# Substitutions in an antibody Fv against flavodoxin

The target was bacterial flavodoxin: MIGVIYWSGTGNTQAMAEAIGKGIADAGQEVVVKSVSEISADEAAAFDKLALGCADMGAEQLEEMEFQPFYEALEPKLSGKKVILFGSYGWGGTWLEEWADHVRAAGGEIVADNLPVFGAPDDAALADCEGCGKTLAGA

The starting Fv, numbered sequentially along each chain, was: VH: EVTLKESGPALVKPTQTLTLTCTFSGFSSDIAIGNVGWIRQPPGKALEWLANILLSDKKYYNPSLKNRLTISKDTSKNQVVLTMTNMDPVDTATYYCARKKFFELGVWGQGTMVTVSS VL: DIQMTQSPSSLSASVGDRVTITCLASEDIYRRLAWYQQKPGKAPKLLIYAAIVLKSGVPSRFSGSGSGTDYTLTISSLQPEDFATYYCQQYYGTYYTFGGGTKVEIK

Predicted starting complex, target first:
């Protein structure tokens, strides 16, 4: 079973999470798609494969009230896990790469290119999200 | 990329209140203001963290100084403001603002020297 | 509060030497550790984050290692421009803390 866990301010990252979940399901794997408010870090740590998504909110960092505390509790438990990262941004595009560096330092394996999307995802971006879901499922 | 600049008085008398301003440039004020920490360094001594303000306006203070510190932001002016009450000669230091990028302090201002003496 | 004990407080080395600086955290910080370089009269500059990741533009002679409570900054071949004070800093806890600094002097 694969977890897709996200924080979304305006619904953009939620749409990406749902497309990733569809890609995983289409590849024949069981998937849970949850907002960070619906799952604890301990529950998320039970998945061997994770898609983690957070809207950038224009500050090139994780959302501070819900996602950052969740991720800080999850990160020590990432060793041996296969991970993809995704999110929408409004300005500045490098924060997913720095997030991936922290995942790797914690022992997680990034198994597909990060999915940064400027603003609302169009149909091509949602198709890329589905493709990354299939990649995670086969990893 | 975002740049930061500290401003404030170079000289403060004991017991006075210090007000320091960190001004942002290179970003939109509506999105960029926050995730700022203040750090000080007495001459020849180690760095000491003072306070952080998050984008959500959540504030954290060094516990040993929290009764003396107030941090705030003014998004209309692209500024973060630190106020420190009851200044003493031991508070003589260079004061830096720095922006948190992810978890770490990735962007620092040049610093401003504040001397506390009669 | 998480205390950071940095050692040595100062060292002298020659150009080309391998230099090692250590930081001990009072509890596990899960590699949420940064290293900074500070030259006289200048603001600190981030060298390494996540204990092991070199910031873009930092020379490859710098490296970070460690986990748990024990962390190390290494300069594999010291250069004249590496004369500086180095600080570790934990960002695992709510309240950030710095090590006491290591002054590196080039003989």

All structures and binding effects described here were predicted by computation, not measured in a laboratory.

## CDR-H2 and the light-chain contacts

The first variant combined heavy L54I, heavy S56D and light Y91H, and ranked about level with the starting design. Heavy I54 lay against target E64, as the leucine had. Heavy D56 only grazed target E64 and M65, losing a backbone hydrogen bond, and light H91 gave up the hydrogen bond to target H102. Those bonds appeared dispensable in this combination. The starting design remained the incumbent, the best so far and the parent of the next variant.

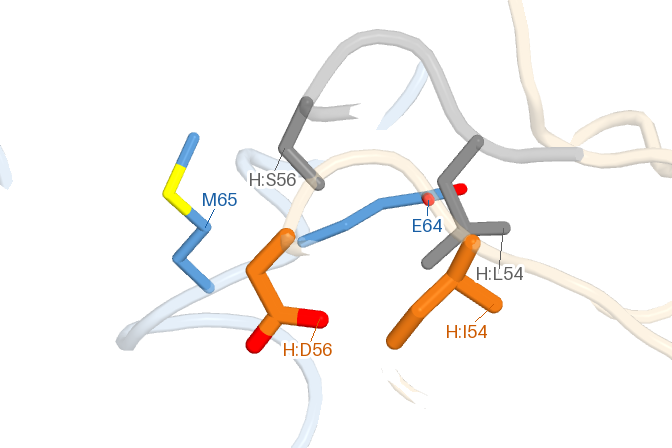
Heavy S56D and L54I are shown beside target E64 and M65, with old side chains gray, new ones orange and target residues blue. In every panel, a dashed line is a polar contact in that particular model; the discussion ignores those that don't recur across predictions.

With heavy L55Y and light R32N, predicted affinity fell sharply. Heavy L55 had rested against target A59 and E64, while light R32 had formed a salt bridge with target E75 and a hydrogen bond to the backbone of target E72. The variant could not be placed reliably, so crowding by tyrosine and loss of the positive charge were only possible explanations.

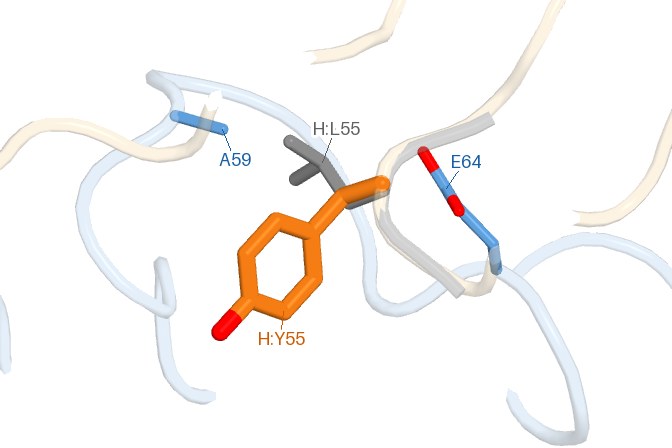
Heavy L55Y is shown near target A59 and E64, with the variant laid onto the incumbent's pose.

Heavy S56K, heavy E104S and light Y49K together ranked far worse. Serine would have removed the like-charge pairing of heavy E104 with target E98. However, that glutamate had also hydrogen-bonded to target H102, light Y49 had covered target D101 and H102, and heavy S56 had touched target E64 and M65. Disturbing these contacts may have outweighed any electrostatic relief, but no dependable model of the complex emerged.

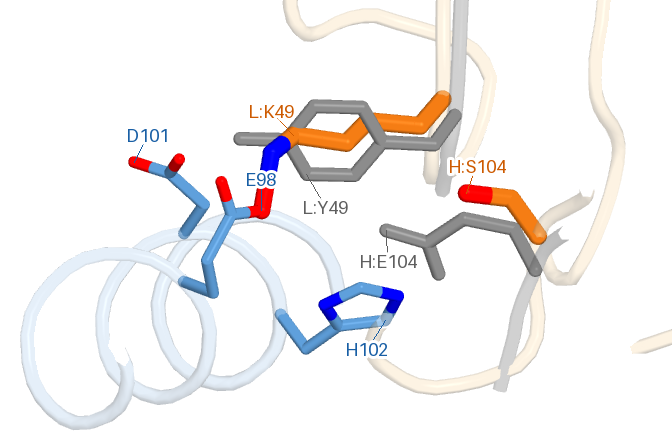
Light Y49K and heavy E104S are shown with target E98, D101 and H102.

## The heavy chain along the target loop

Predicted affinity rose with heavy A32G, N35V, L54Y and K100R, and this variant became the incumbent. Heavy V35 still touched target Q61 but could not hydrogen-bond to it. Heavy R100 kept its backbone bond to that glutamine and added hydrogen bonds to target Q61 and Q68, as suits a guanidinium group with several donors. Heavy Y54 stayed against target E64, and heavy G32 brushed target G58. Nearby, target E60 gained a salt bridge with heavy R99 and a backbone hydrogen bond with heavy F102. The richer polar network plausibly helped, although no single substitution could be credited.

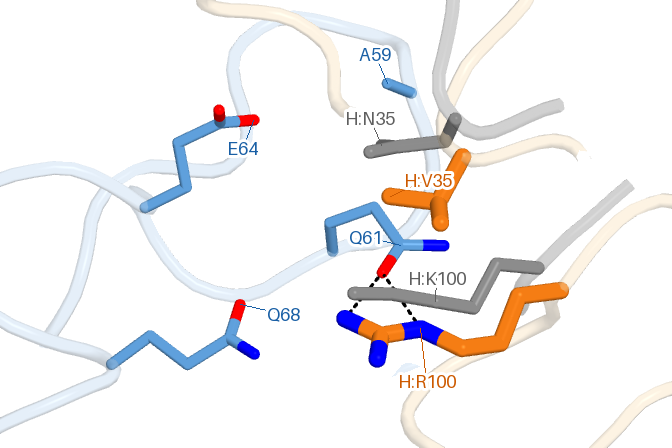
Heavy N35V and K100R are shown with target A59, Q61, E64 and Q68.

A variant carrying heavy S28P, V35P and Y54H with light R31L ranked worse. Heavy P28 gained contact with target W91, heavy P35 stayed on target Q61, and heavy H54 added a hydrogen bond to target E64. Light L31, however, lost the bond to the backbone of target A105. That loss, or backbone strain from the prolines in CDR-H1, may have outweighed the gains.

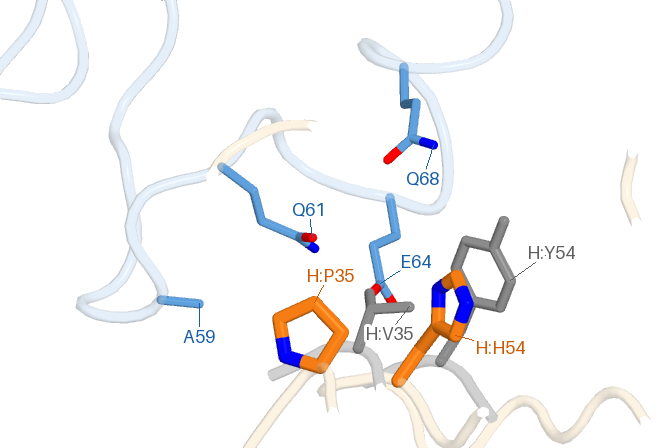
Heavy Y54H and V35P are shown with target A59, Q61, E64 and Q68.

Heavy G34R, S56Y and F102S brought a large fall in predicted affinity. Heavy F102 had nestled among target L62, W95, W99 and H102. Serine found hydrogen bonds to target L62 and Q68 but no longer reached the tryptophans, probably a poor exchange in so hydrophobic a site. Heavy R34 met target A59, heavy Y56 lost the hydrogen bonds to target E64, and the salt bridge between heavy R99 and target E60 disappeared.

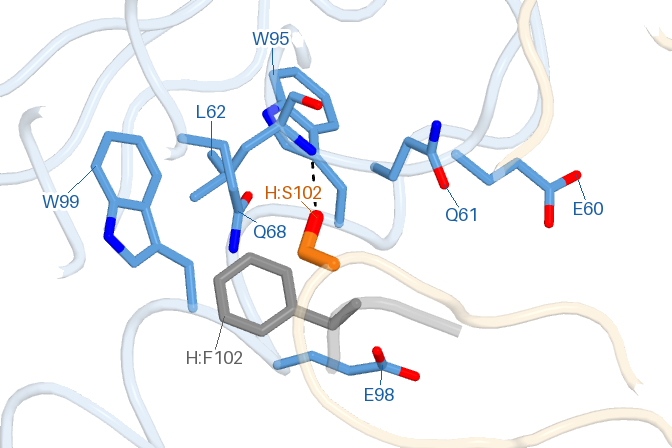
Heavy F102S is shown among target E60, L62, Q68, W95 and W99.

The combination of heavy D30Y, heavy L55I and light Y49W ranked far worse. Heavy D30 had only skimmed target M57 and G58, heavy L55 had contacted target A59, and light Y49 had hydrogen-bonded to target D101. Tryptophan lacks tyrosine's hydroxyl, and the larger rings may have fitted poorly, but the predicted complex was too uncertain to identify a cause.

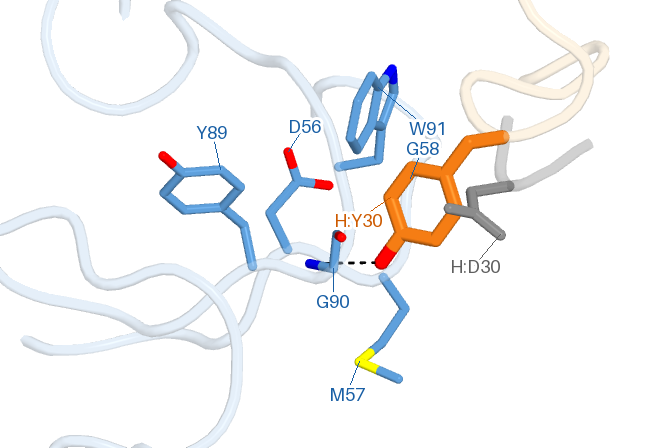
Heavy D30Y is shown near target M57, G58, Y89 and W91.

## CDR-L1 and the edge of an acidic helix

Predicted affinity fell steeply with heavy D57G, heavy R100K and light R32N. Heavy position 57 made no lasting contact in either form. Heavy K100 traded the hydrogen bonds to target Q61 and Q68 for a salt bridge with target E72. Light N32, short and neutral, lost arginine's hold on target E72 and scarcely reached target E75. Target E60 also lost its salt bridges, so the damage probably involved both chains.

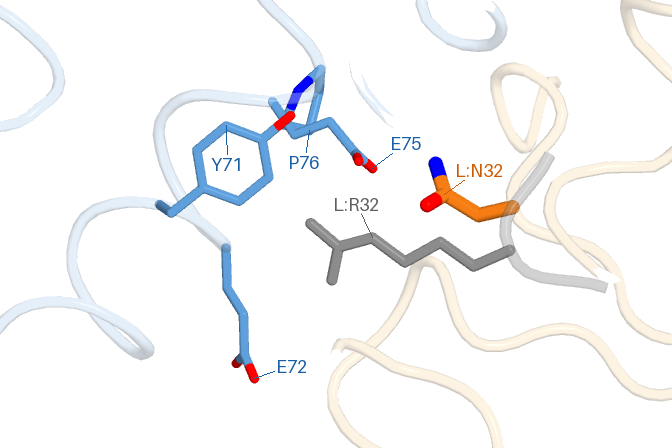
Light R32N is shown with target Y71, E72, E75 and P76.

Light Y30F with light Y92R ranked better, and both were carried forward. Light F30 lay against target P76 as tyrosine had, suggesting that the hydroxyl was unnecessary. Light position 92 had no stable contact before or after. Farther away, heavy G32 gained a backbone hydrogen bond to target G58, and heavy K58 met target M65. Added positive charge may have suited this acidic target, but the local contacts did not explain the improvement.

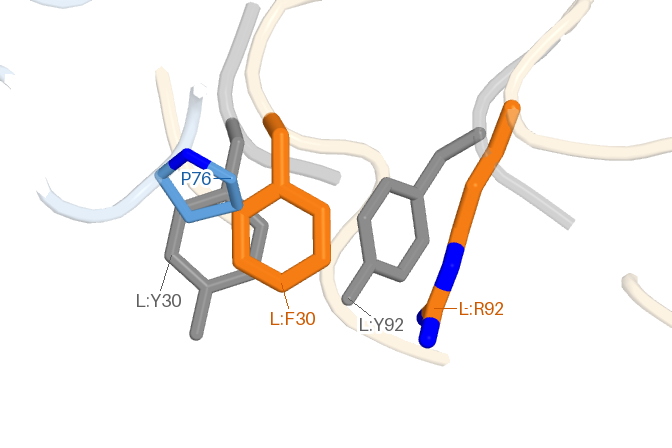
Light Y30F and Y92R are shown with target P76.

## CDR-H3 and the neighbouring heavy loops

With heavy S28F, F102L and G106A, predicted affinity rose, giving a new incumbent. Heavy L102 kept the backbone bond to target E60 and contact with target L62, E98 and W99, although it left target W95 and H102. Set beside the earlier serine, this suggested that the site favored a hydrophobic side chain without requiring a ring. Neither heavy F28 nor heavy A106 made lasting contact, but heavy F27 now met target W91 and heavy S29 bonded to the backbone of target G58. An adjustment of CDR-H1 may therefore have contributed.

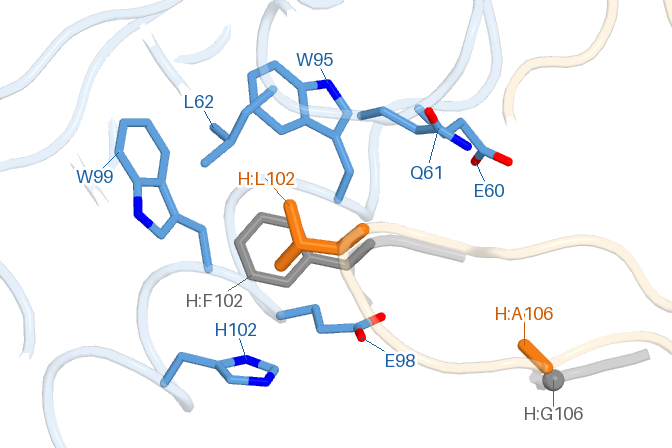
Heavy F102L and G106A are shown with target E60, L62, W95, E98, W99 and H102.

Heavy G34Y and V35N, together with light R31L, ranked far worse and yielded no trustworthy binding geometry. Heavy G34 and V35 had only lightly touched the loop around target Q61, while light R31 had bonded to the backbone of target A105. Because the starting design had accommodated heavy N35, the bulky tyrosine or the missing arginine seemed likelier causes.

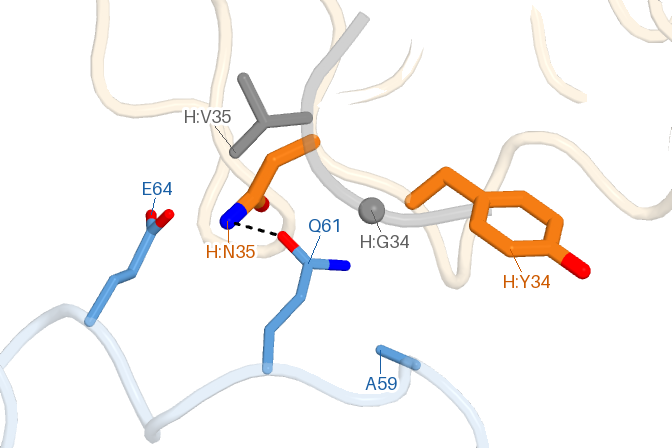
Heavy V35N and G34Y are shown beside target A59, Q61 and E64.

Heavy Y54T and F103I lowered predicted affinity greatly. Heavy T54 kept contact with target E64 and added a hydrogen bond. Heavy F103 had spanned target L62, Q68, Y71 and H102, whereas isoleucine merely grazed target Q68 and H102. Hydrogen bonds from heavy R100 to target Q68 and from light R32 to target E72 also vanished. The contacts pointed to loss of the broad, flat ring, although that substitution was not tested alone.

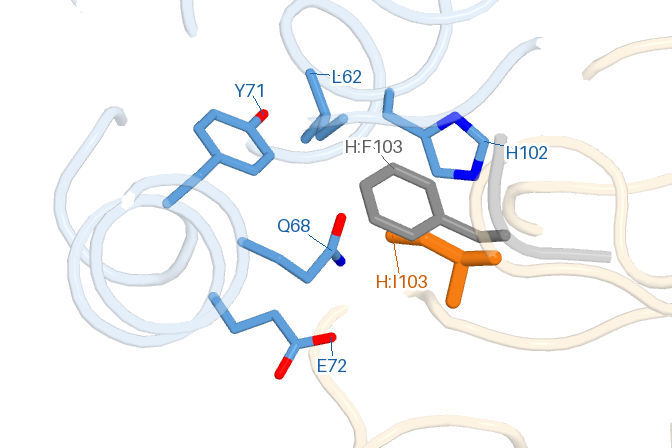
Heavy F103I is shown among target L62, Q68, Y71, E72 and H102.

## The CDR-L1 and CDR-H2 flanks

The variant with light R31Y and R32W ranked far worse. Light Y31 touched target A105 and A106 but lost the backbone hydrogen bond. Light W32 lay against target E72 and E75 and hydrogen-bonded to the latter, yet could not form a salt bridge. As with asparagine earlier, a neutral residue appeared to be a poor substitute for arginine beside these glutamates.

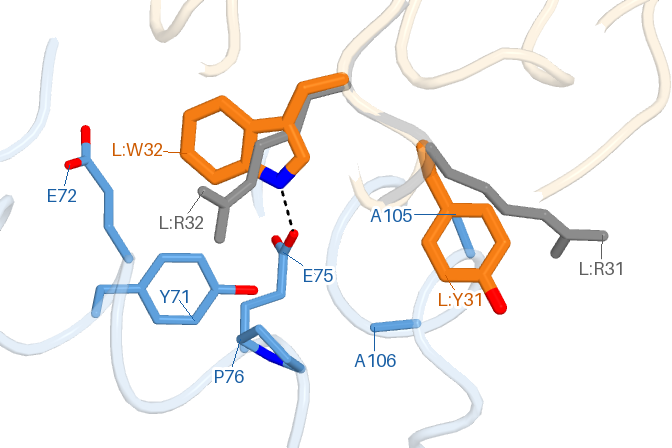
Light R32W and R31Y are shown with target E72, E75, A105 and A106.

After heavy S56G and light F30V, predicted affinity fell. Heavy G56 kept the backbone bond to target E64 but lacked serine's side-chain bond. Light V30 still touched target P76, though with a smaller side chain. Heavy S29 also left target G58, and heavy K58 left target M65. These losses apparently outweighed new contacts made by heavy I31 and R100.

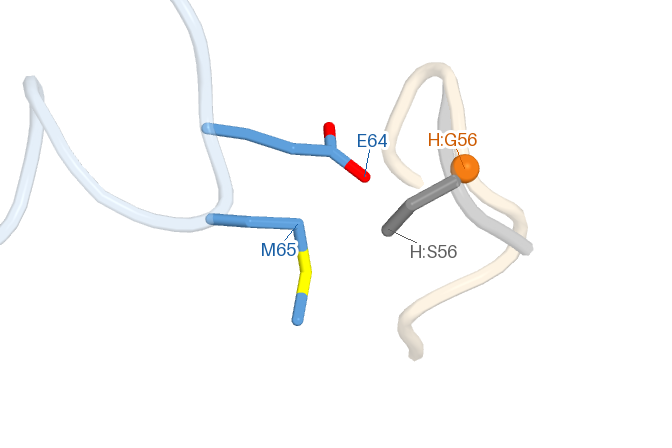
Heavy S56G is shown beside target E64 and M65.

## The interface as a whole

The best design carried heavy S28F, A32G, N35V, L54Y, K100R, F102L and G106A, with light Y30F and Y92R. It ranked far better than the start, and its interface was predicted with confidence.

Its sequence was: VH: EVTLKESGPALVKPTQTLTLTCTFSGFFSDIGIGVVGWIRQPPGKALEWLANIYLSDKKYYNPSLKNRLTISKDTSKNQVVLTMTNMDPVDTATYYCARRKLFELAVWGQGTMVTVSS VL: DIQMTQSPSSLSASVGDRVTITCLASEDIFRRLAWYQQKPGKAPKLLIYAAIVLKSGVPSRFSGSGSGTDYTLTISSLQPEDFATYYCQQYRGTYYTFGGGTKVEIK

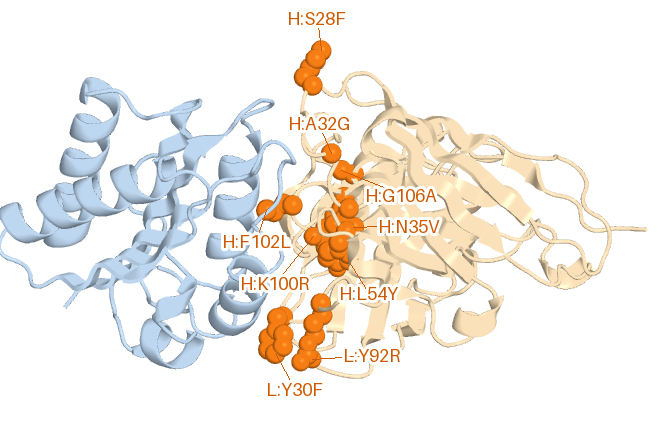
The final complex is shown with the target pale blue, the binder pale orange and side chains that differ from the start as orange spheres.

Because substitutions always came in groups, preferences at single positions remained inferences. The predictions favored a hydrophobic centre in CDR-H3, with leucine or phenylalanine at heavy 102 against target L62 and W99, and an aromatic ring at heavy 103 against target Y71 and H102. Around it they favored arginines: heavy R99 at target E60, heavy R100 at target Q68, light R32 at target E72 and E75, and light R31 at the backbone of target A105. The best design also kept light Y49 at target D101, heavy S56 at target E64 and a ring at light 30 against target P76.

The predictions argued against a small polar residue at heavy 102, loss of the ring at heavy 103, neutral replacements for the CDR-L1 arginines, bulk at heavy 34 and prolines in CDR-H1. Variants with these changes ranked worse even when they gained contacts elsewhere.